Interviewer: A loop phenylalanine, flanked by arginines, marks this site on the molybdopterin synthase sulfur carrier subunit from Candidatus Rokubacteria bacterium.

The target is: MRVAVRFFARYREATGRQRLELELPDGGTVEAAWAAVVSRHPELARYRPFTLFAIGNDYVDPDQTLRPGDEVCLFPPVSGGGG

The starting 94-residue minibinder is: GILKIEKAVRLSFKEVVELLKKLKDEEIEKIAEYKDGVIEFKNIKELIKEFEKIVETGEPDDTFSYIVKFKNGDQYRIYVDAEKNSAVVIRLKN

Structure prediction before any mutation:
Amino acid sequence: MRVAVRFFARYREATGRQRLELELPDGGTVEAAWAAVVSRHPELARYRPFTLFAIGNDYVDPDQTLRPGDEVCLFPPVSGGGG
Amino acid sequence: GILKIEKAVRLSFKEVVELLKKLKDEEIEKIAEYKDGVIEFKNIKELIKEFEKIVETGEPDDTFSYIVKFKNGDQYRIYVDAEKNSAVVIRLKN
Repeated sequence: MRVAVRFFARYREATGRQRLELELPDGGTVEAAWAAVVSRHPELARYRPFTLFAIGNDYVDPDQTLRPGDEVCLFPPVSGGGG
Repeated sequence: GILKIEKAVRLSFKEVVELLKKLKDEEIEKIAEYKDGVIEFKNIKELIKEFEKIVETGEPDDTFSYIVKFKNGDQYRIYVDAEKNSAVVIRLKN
């Protein structure tokens, strides 16, 4: 199934993209979308514990199942991050 | 403390301005802008001016994010979405 992710703030800067289309297995989750993003942009891997996810106007958990055409917003941590 | 997402909402930049106008400086600990560093705002009025400039110019920059941290530990986090000419505003509760 085809889905997309949207990059914000430091993720937008790090990837140089606002949006990335992904091909996932049917029944893939938000976590699977994150993994596909990391395969393209491995520098993002360390931020997984701090990343927030939304579809439309709704916060979603990483185990939420995606549907074809879903667009997942990826919100990075905001702190200048001493870690 | 552990912050929990209370709400996430997409707002136009005009709606962000109206939201920020309801906030009181005496309840705010910190207001900051994040891009290649941290720029702190003196008060909520200065952050409002930032978003009014976006409304006026029509030139949002989605590499920026913003935080309004309240003295009680709650936060707004604001992520600019240039493609959709709007922001995602996340309220976090301490």

How are its variants judged?

Designer: Each is compared with the template, the best design so far, and every swap is in the binder. All structures and binding effects here are inferred by computation, not observed.

Interviewer: Which binds more tightly, Y79R or the template?

Designer: The template, by a wide predicted margin. The binder's strand residue Tyr79 rests against that phenylalanine, target Phe8, plus Ala9, Phe75, Pro76 and Val78, and hydrogen-bonds to Pro76's backbone. Arginine yields no reliable pose, probably because a flexible, charged chain suits this nonpolar patch poorly.

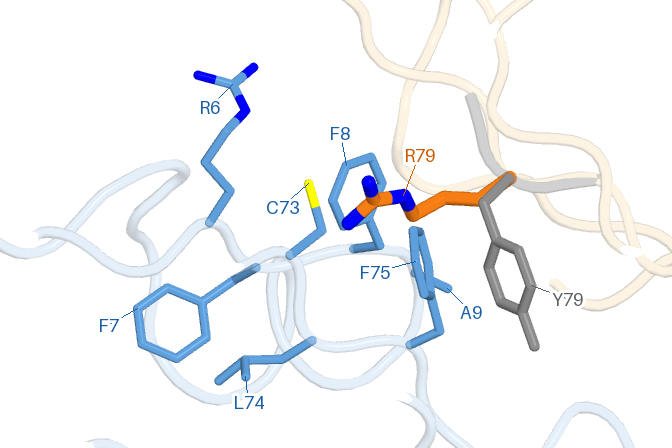
Y79R laid onto the template's pose near target Phe8 and Phe75, with the old side chain gray, the new orange and target residues blue. These views use one predicted model apiece and draw its polar contacts as dashes; the text follows the consensus of the predictions, so the two can differ.

Interviewer: Characterise the outcome of R77K with D81E.

Designer: Severely impaired binding is predicted, with no settled pose. In the template these strand positions hold Arg77 against target Val78, and Asp81 against target Phe8 and salt-bridged to Arg6. Both charges survive, so shape or reach may matter.

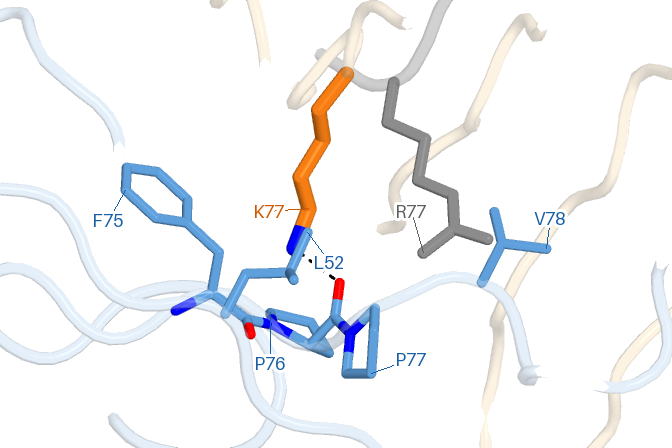
R77K near target Phe75 and Val78.

Interviewer: Is Y66R with R77L likely to make the binder stickier?

Designer: No, it is predicted to be far less sticky. Binder Tyr66, on a strand, only grazes target Val78, while Arg77 leans on it. The variant cannot be placed reliably, and either swap could be responsible.

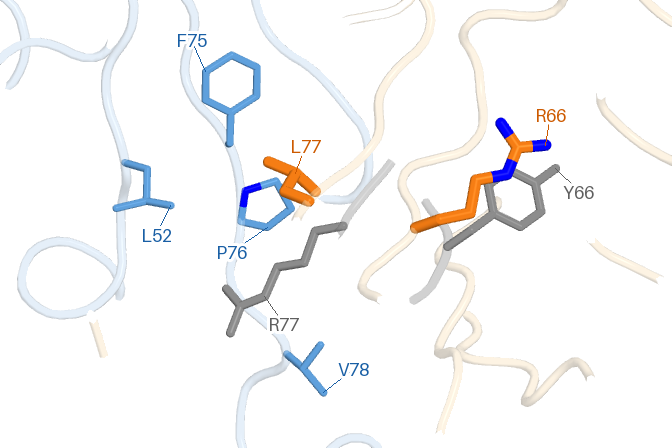
Y66R and R77L near target Pro76 and Val78.

Interviewer: Which holds tighter, S65K or the template?

Designer: The predictions strongly favor the template. The binder's strand residue Ser65 brushes target Ala9 and Val78. Lysine leaves the docking uncertain, perhaps because there is little room.

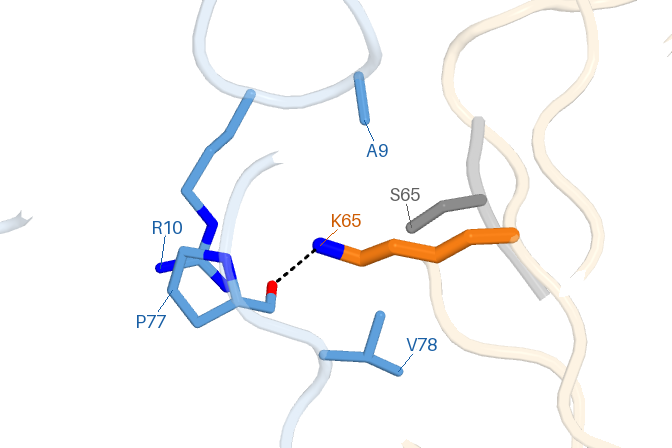
S65K near target Ala9 and Val78.

Interviewer: What do R10Q and D81W do to binding?

Designer: It is predicted to stay about the same. Binder Gln10, on the first strand, removes a positive charge near target Arg6. Trp81 trades a salt bridge for packing on target Arg6, Phe8 and Cys73, while binder Lys84 loses its bridge to target Glu71. Gains and losses may cancel, and neither swap is kept.

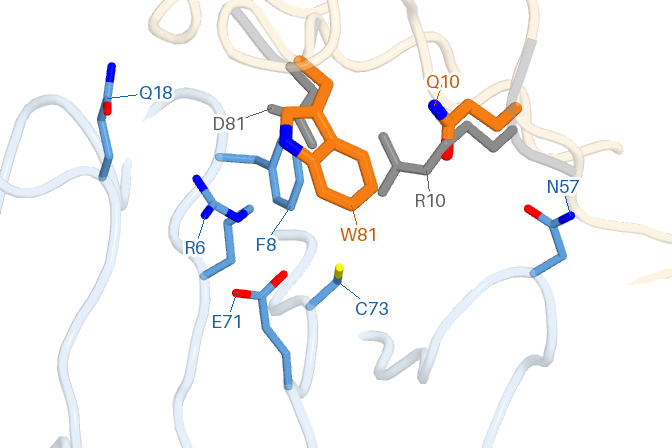
R10Q and D81W near target Arg6, Phe8 and Asn57.

Interviewer: Would Y34F, Y79W and V80F make it stickier?

Designer: No, much less sticky as modelled, with no dependable pose. Among these binder strand residues, Tyr34 lies along target Val78, Ser79 and Gly80, and Val80 skims target Phe8. Losing Tyr79's hydrogen bond is a plausible cause, but it isn't isolated.

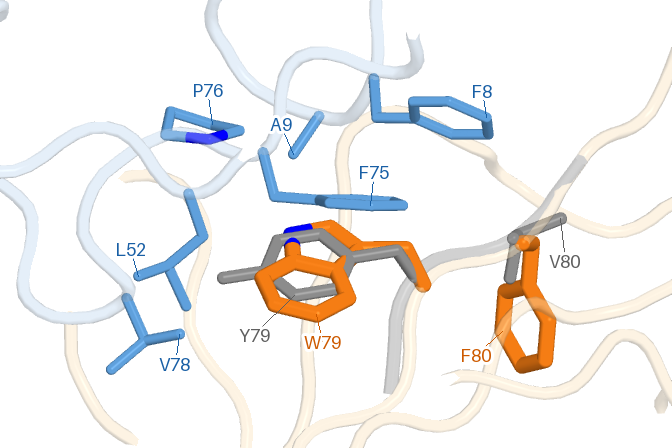
Y79W and V80F near target Phe8 and Pro76.

Interviewer: How does I39E with V88T compare with the template?

Designer: The template is expected to bind more tightly. Binder Ile39 makes no lasting target contact, while Val88, on another strand, meets target Phe75. The variant's placement is uncertain; a hydroxyl beside that ring may be costly, or glutamate may disturb the fold.

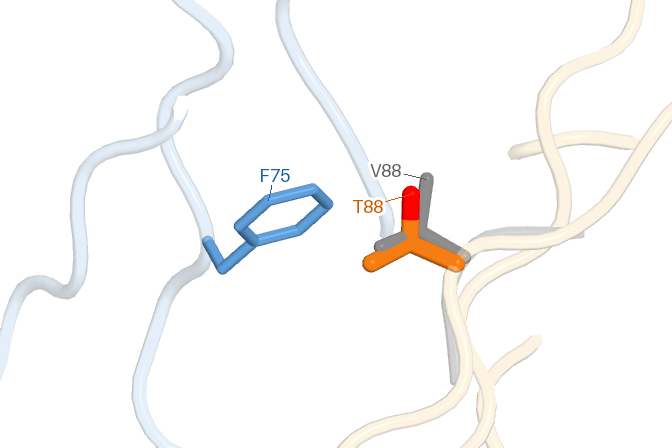
V88T near target Phe75.

Interviewer: Characterise Y34W.

Designer: Predicted binding is essentially unchanged, so tyrosine stays. The binder's new ring leaves target Val78 through Gly80 for target Arg10, and binder Thr63 picks up target Glu13, apparently an even exchange.

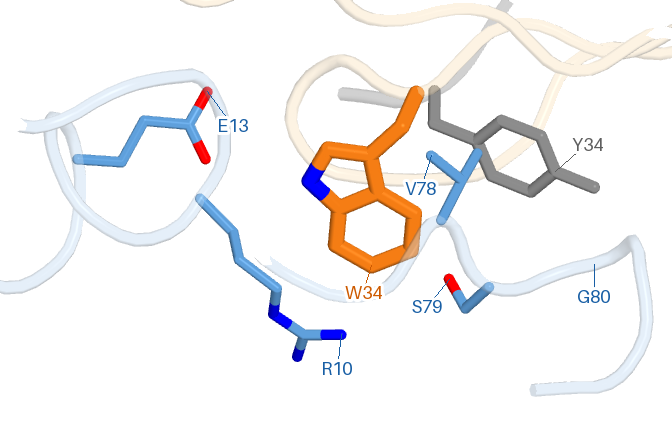
Y34W near target Arg10, Val78 and Ser79.

Interviewer: Is R10S with E83W any stickier?

Designer: No, it is modelled as equivalent and isn't kept. Binder Ser10 removes a like charge near target Arg6. In a loop, Trp83 lies against target Arg6 and Gln18 but gives up Glu83's salt bridge to Arg6, and binder Lys84's bridge goes too.

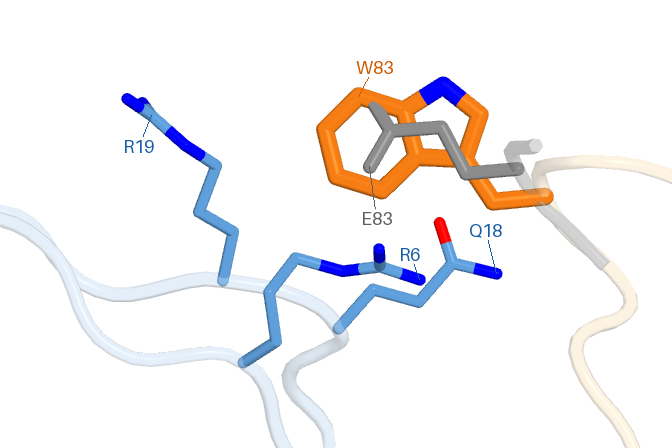
E83W near target Arg6 and Gln18.

Interviewer: R77Y or the template: which binds better?

Designer: The template, in the predictions. Binder Arg77 covers target Val78, whereas tyrosine gives no trustworthy pose, suggesting that bulk alone cannot replace arginine.

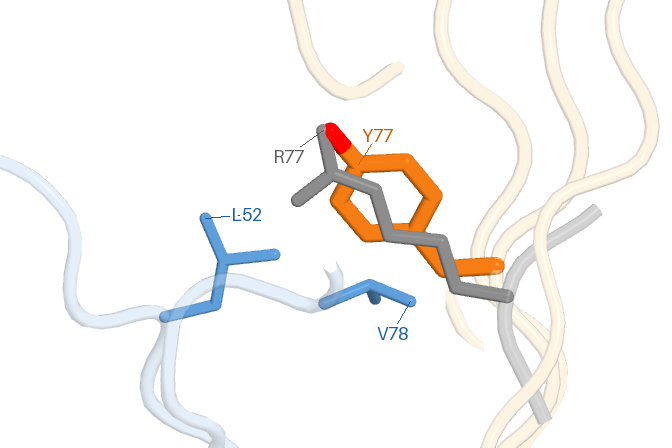
R77Y near target Leu52 and Val78.

Interviewer: What follows from I5L, A8K and Y34Q?

Designer: Greatly impaired binding, as computed. On the binder's first strand, Ile5 sits against target Leu52 and Tyr59, and Ala8 just reaches target Asn57 and Tyr59. Tyr34's ring also goes, and without a clear pose I cannot apportion the loss.

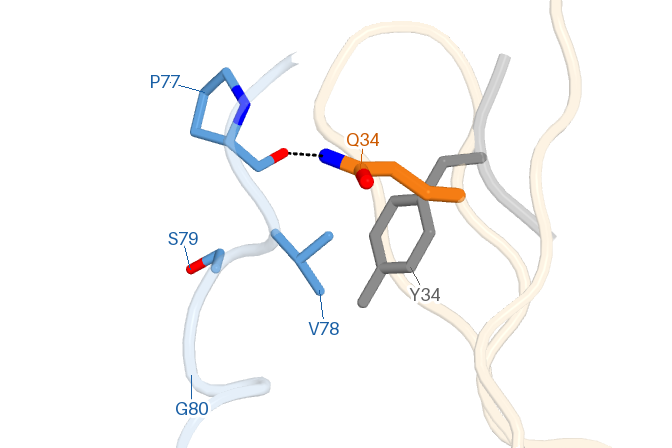
Y34Q near target Val78, Ser79 and Gly80.

Interviewer: Are I5V and S65A likely to make it stickier?

Designer: Yes, far stickier by prediction, and this becomes the template. Binder Val5 still meets target Leu52 and Tyr59, and Ala65 still brushes target Ala9 and Val78, so the contacts don't explain the gain. Valine's liking for strands or the removal of a hydroxyl might contribute.

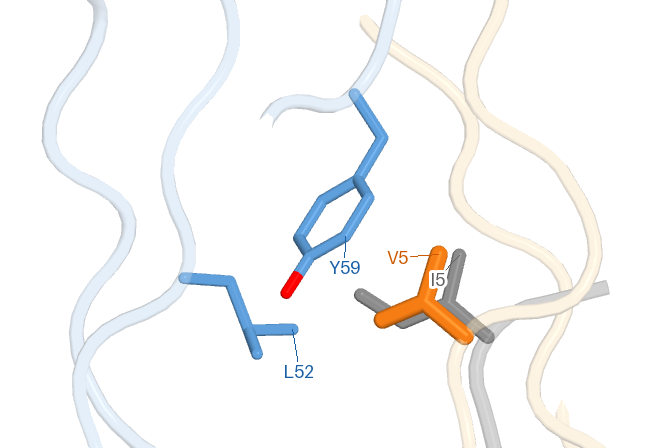
I5V near target Leu52 and Tyr59.

Interviewer: Which binds more tightly, R77I or this new template?

Designer: The template, by a large computed margin. Isoleucine might seem a natural partner for target Val78, yet no convincing pose emerges. Binder Arg77 probably supplies something beyond that packing, perhaps through its guanidinium group.

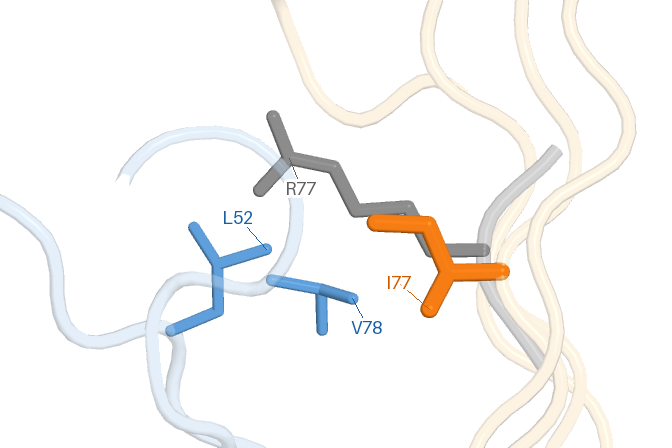
R77I near target Leu52 and Val78.

Interviewer: Characterise T63L with V80N.

Designer: Little change in binding is predicted, and the template stays. The binder's loop residue 63 keeps target Glu13 and adds Arg12, while Asn80 skims target Phe8 as valine does. Binder Val88 also reaches Phe8, but extra contact need not bring a benefit.

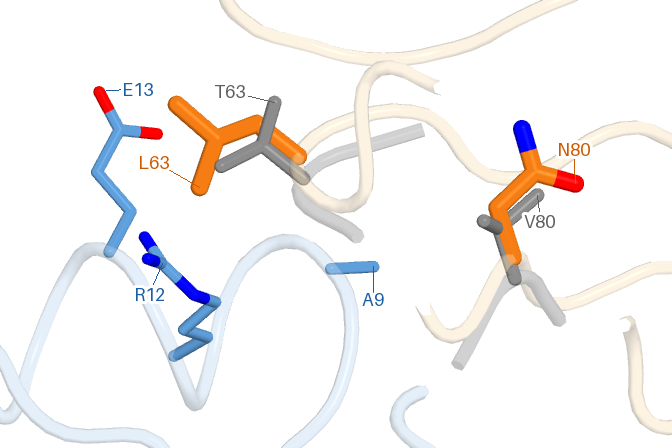
T63L and V80N with target Arg12 and Glu13.

Interviewer: Would A8I make the binder stickier?

Designer: Yes, it is predicted to be much stickier, and it joins the template. Binder Ala8 by now rests on target Tyr59; isoleucine engages Asn57 as well, and binder Val88 gains target Phe8. The branched nonpolar chain plausibly fills space that a methyl leaves open.

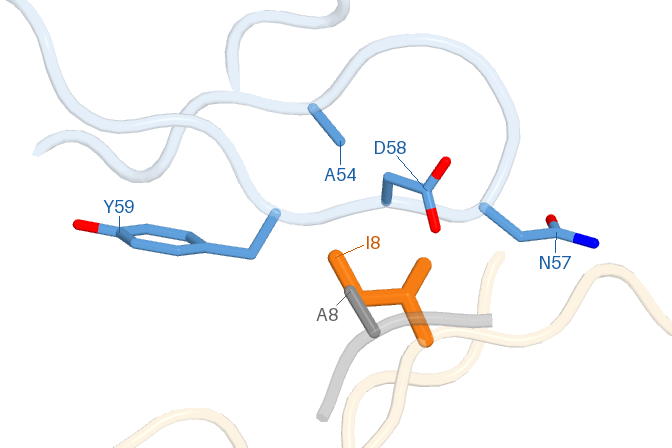
A8I near target Asn57 and Tyr59.

Interviewer: Compare I2P, F64K and I67L together with the template.

Designer: The variant is expected to bind more tightly, so all three carry forward. Binder position 2, in a loop, still has no steady target contact. On a strand, position 64 still grazes target Ala9, and 67 still meets target Val78. Binder Tyr34 regains contact with Val78, which may help, but no single swap can take the credit.

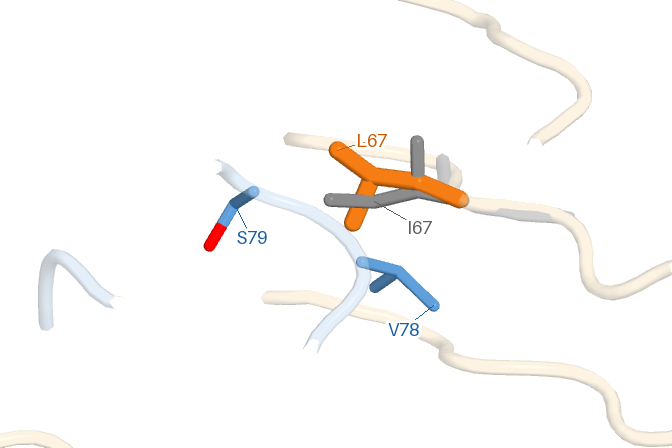
I67L near target Val78 and Ser79.

Interviewer: What do I8Y and D62A do to binding?

Designer: They are predicted to impair it, so neither is kept. Binder Tyr8 adds target Ala54, Asp58 and Phe75 to isoleucine's partners. In a loop, Ala62 retains a backbone hydrogen bond with target Ala9, but loses aspartate's salt bridge to target Arg12 and hydrogen bond to Gln18. Binder Lys84's bridge also breaks. The polar losses may outweigh the packing, or the ring may shift the fit.

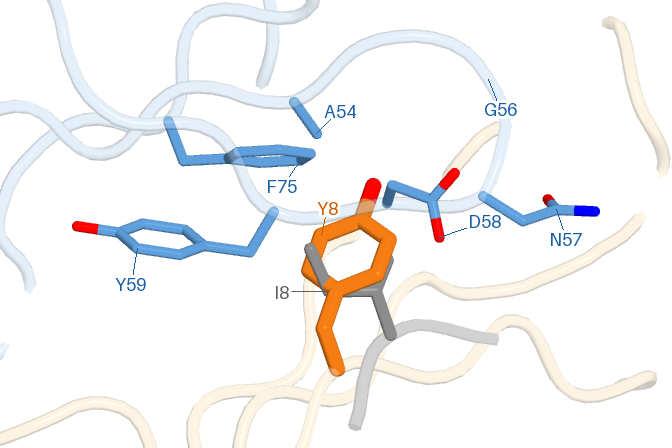
I8Y near target Ala54, Tyr59 and Phe75.

Interviewer: Which design ranks highest overall?

Designer: The one carrying I2P, I5V, A8I, F64K, S65A and I67L, predicted to bind far better than the start, with a confidently modelled interface.

Its sequence is: GPLKVEKIVRLSFKEVVELLKKLKDEEIEKIAEYKDGVIEFKNIKELIKEFEKIVETGEPDDTKAYLVKFKNGDQYRIYVDAEKNSAVVIRLKN

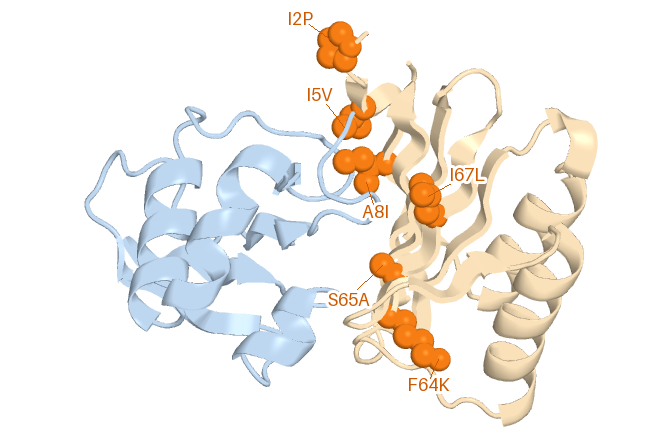
The whole final complex, with the target pale blue, the binder pale orange and side chains that differ from the start as orange spheres.

Interviewer: What does this target want from a binder?

Designer: The predictions favor a nonpolar centre with acidic partners for the arginines. Binder Tyr79 covers target Phe8, Phe75 and Val78 and bonds to Pro76's backbone, with binder Val88 and Ile90 also on Phe75. Branched aliphatic residues, binder Val5 and Ile8, suit target Tyr59, while binder Tyr34, Leu67 and Arg77 surround target Val78. Binder Asp62 pairs with target Arg12, and Asp81 and Glu83 with target Arg6, although either of those two can give way to tryptophan when binder Arg10 is also replaced.

They also favor keeping arginine at binder position 77 and a small residue at 65, and avoiding arginine at 79. Threonine at 88 and alanine at 62 look risky too, though each appears only alongside another swap.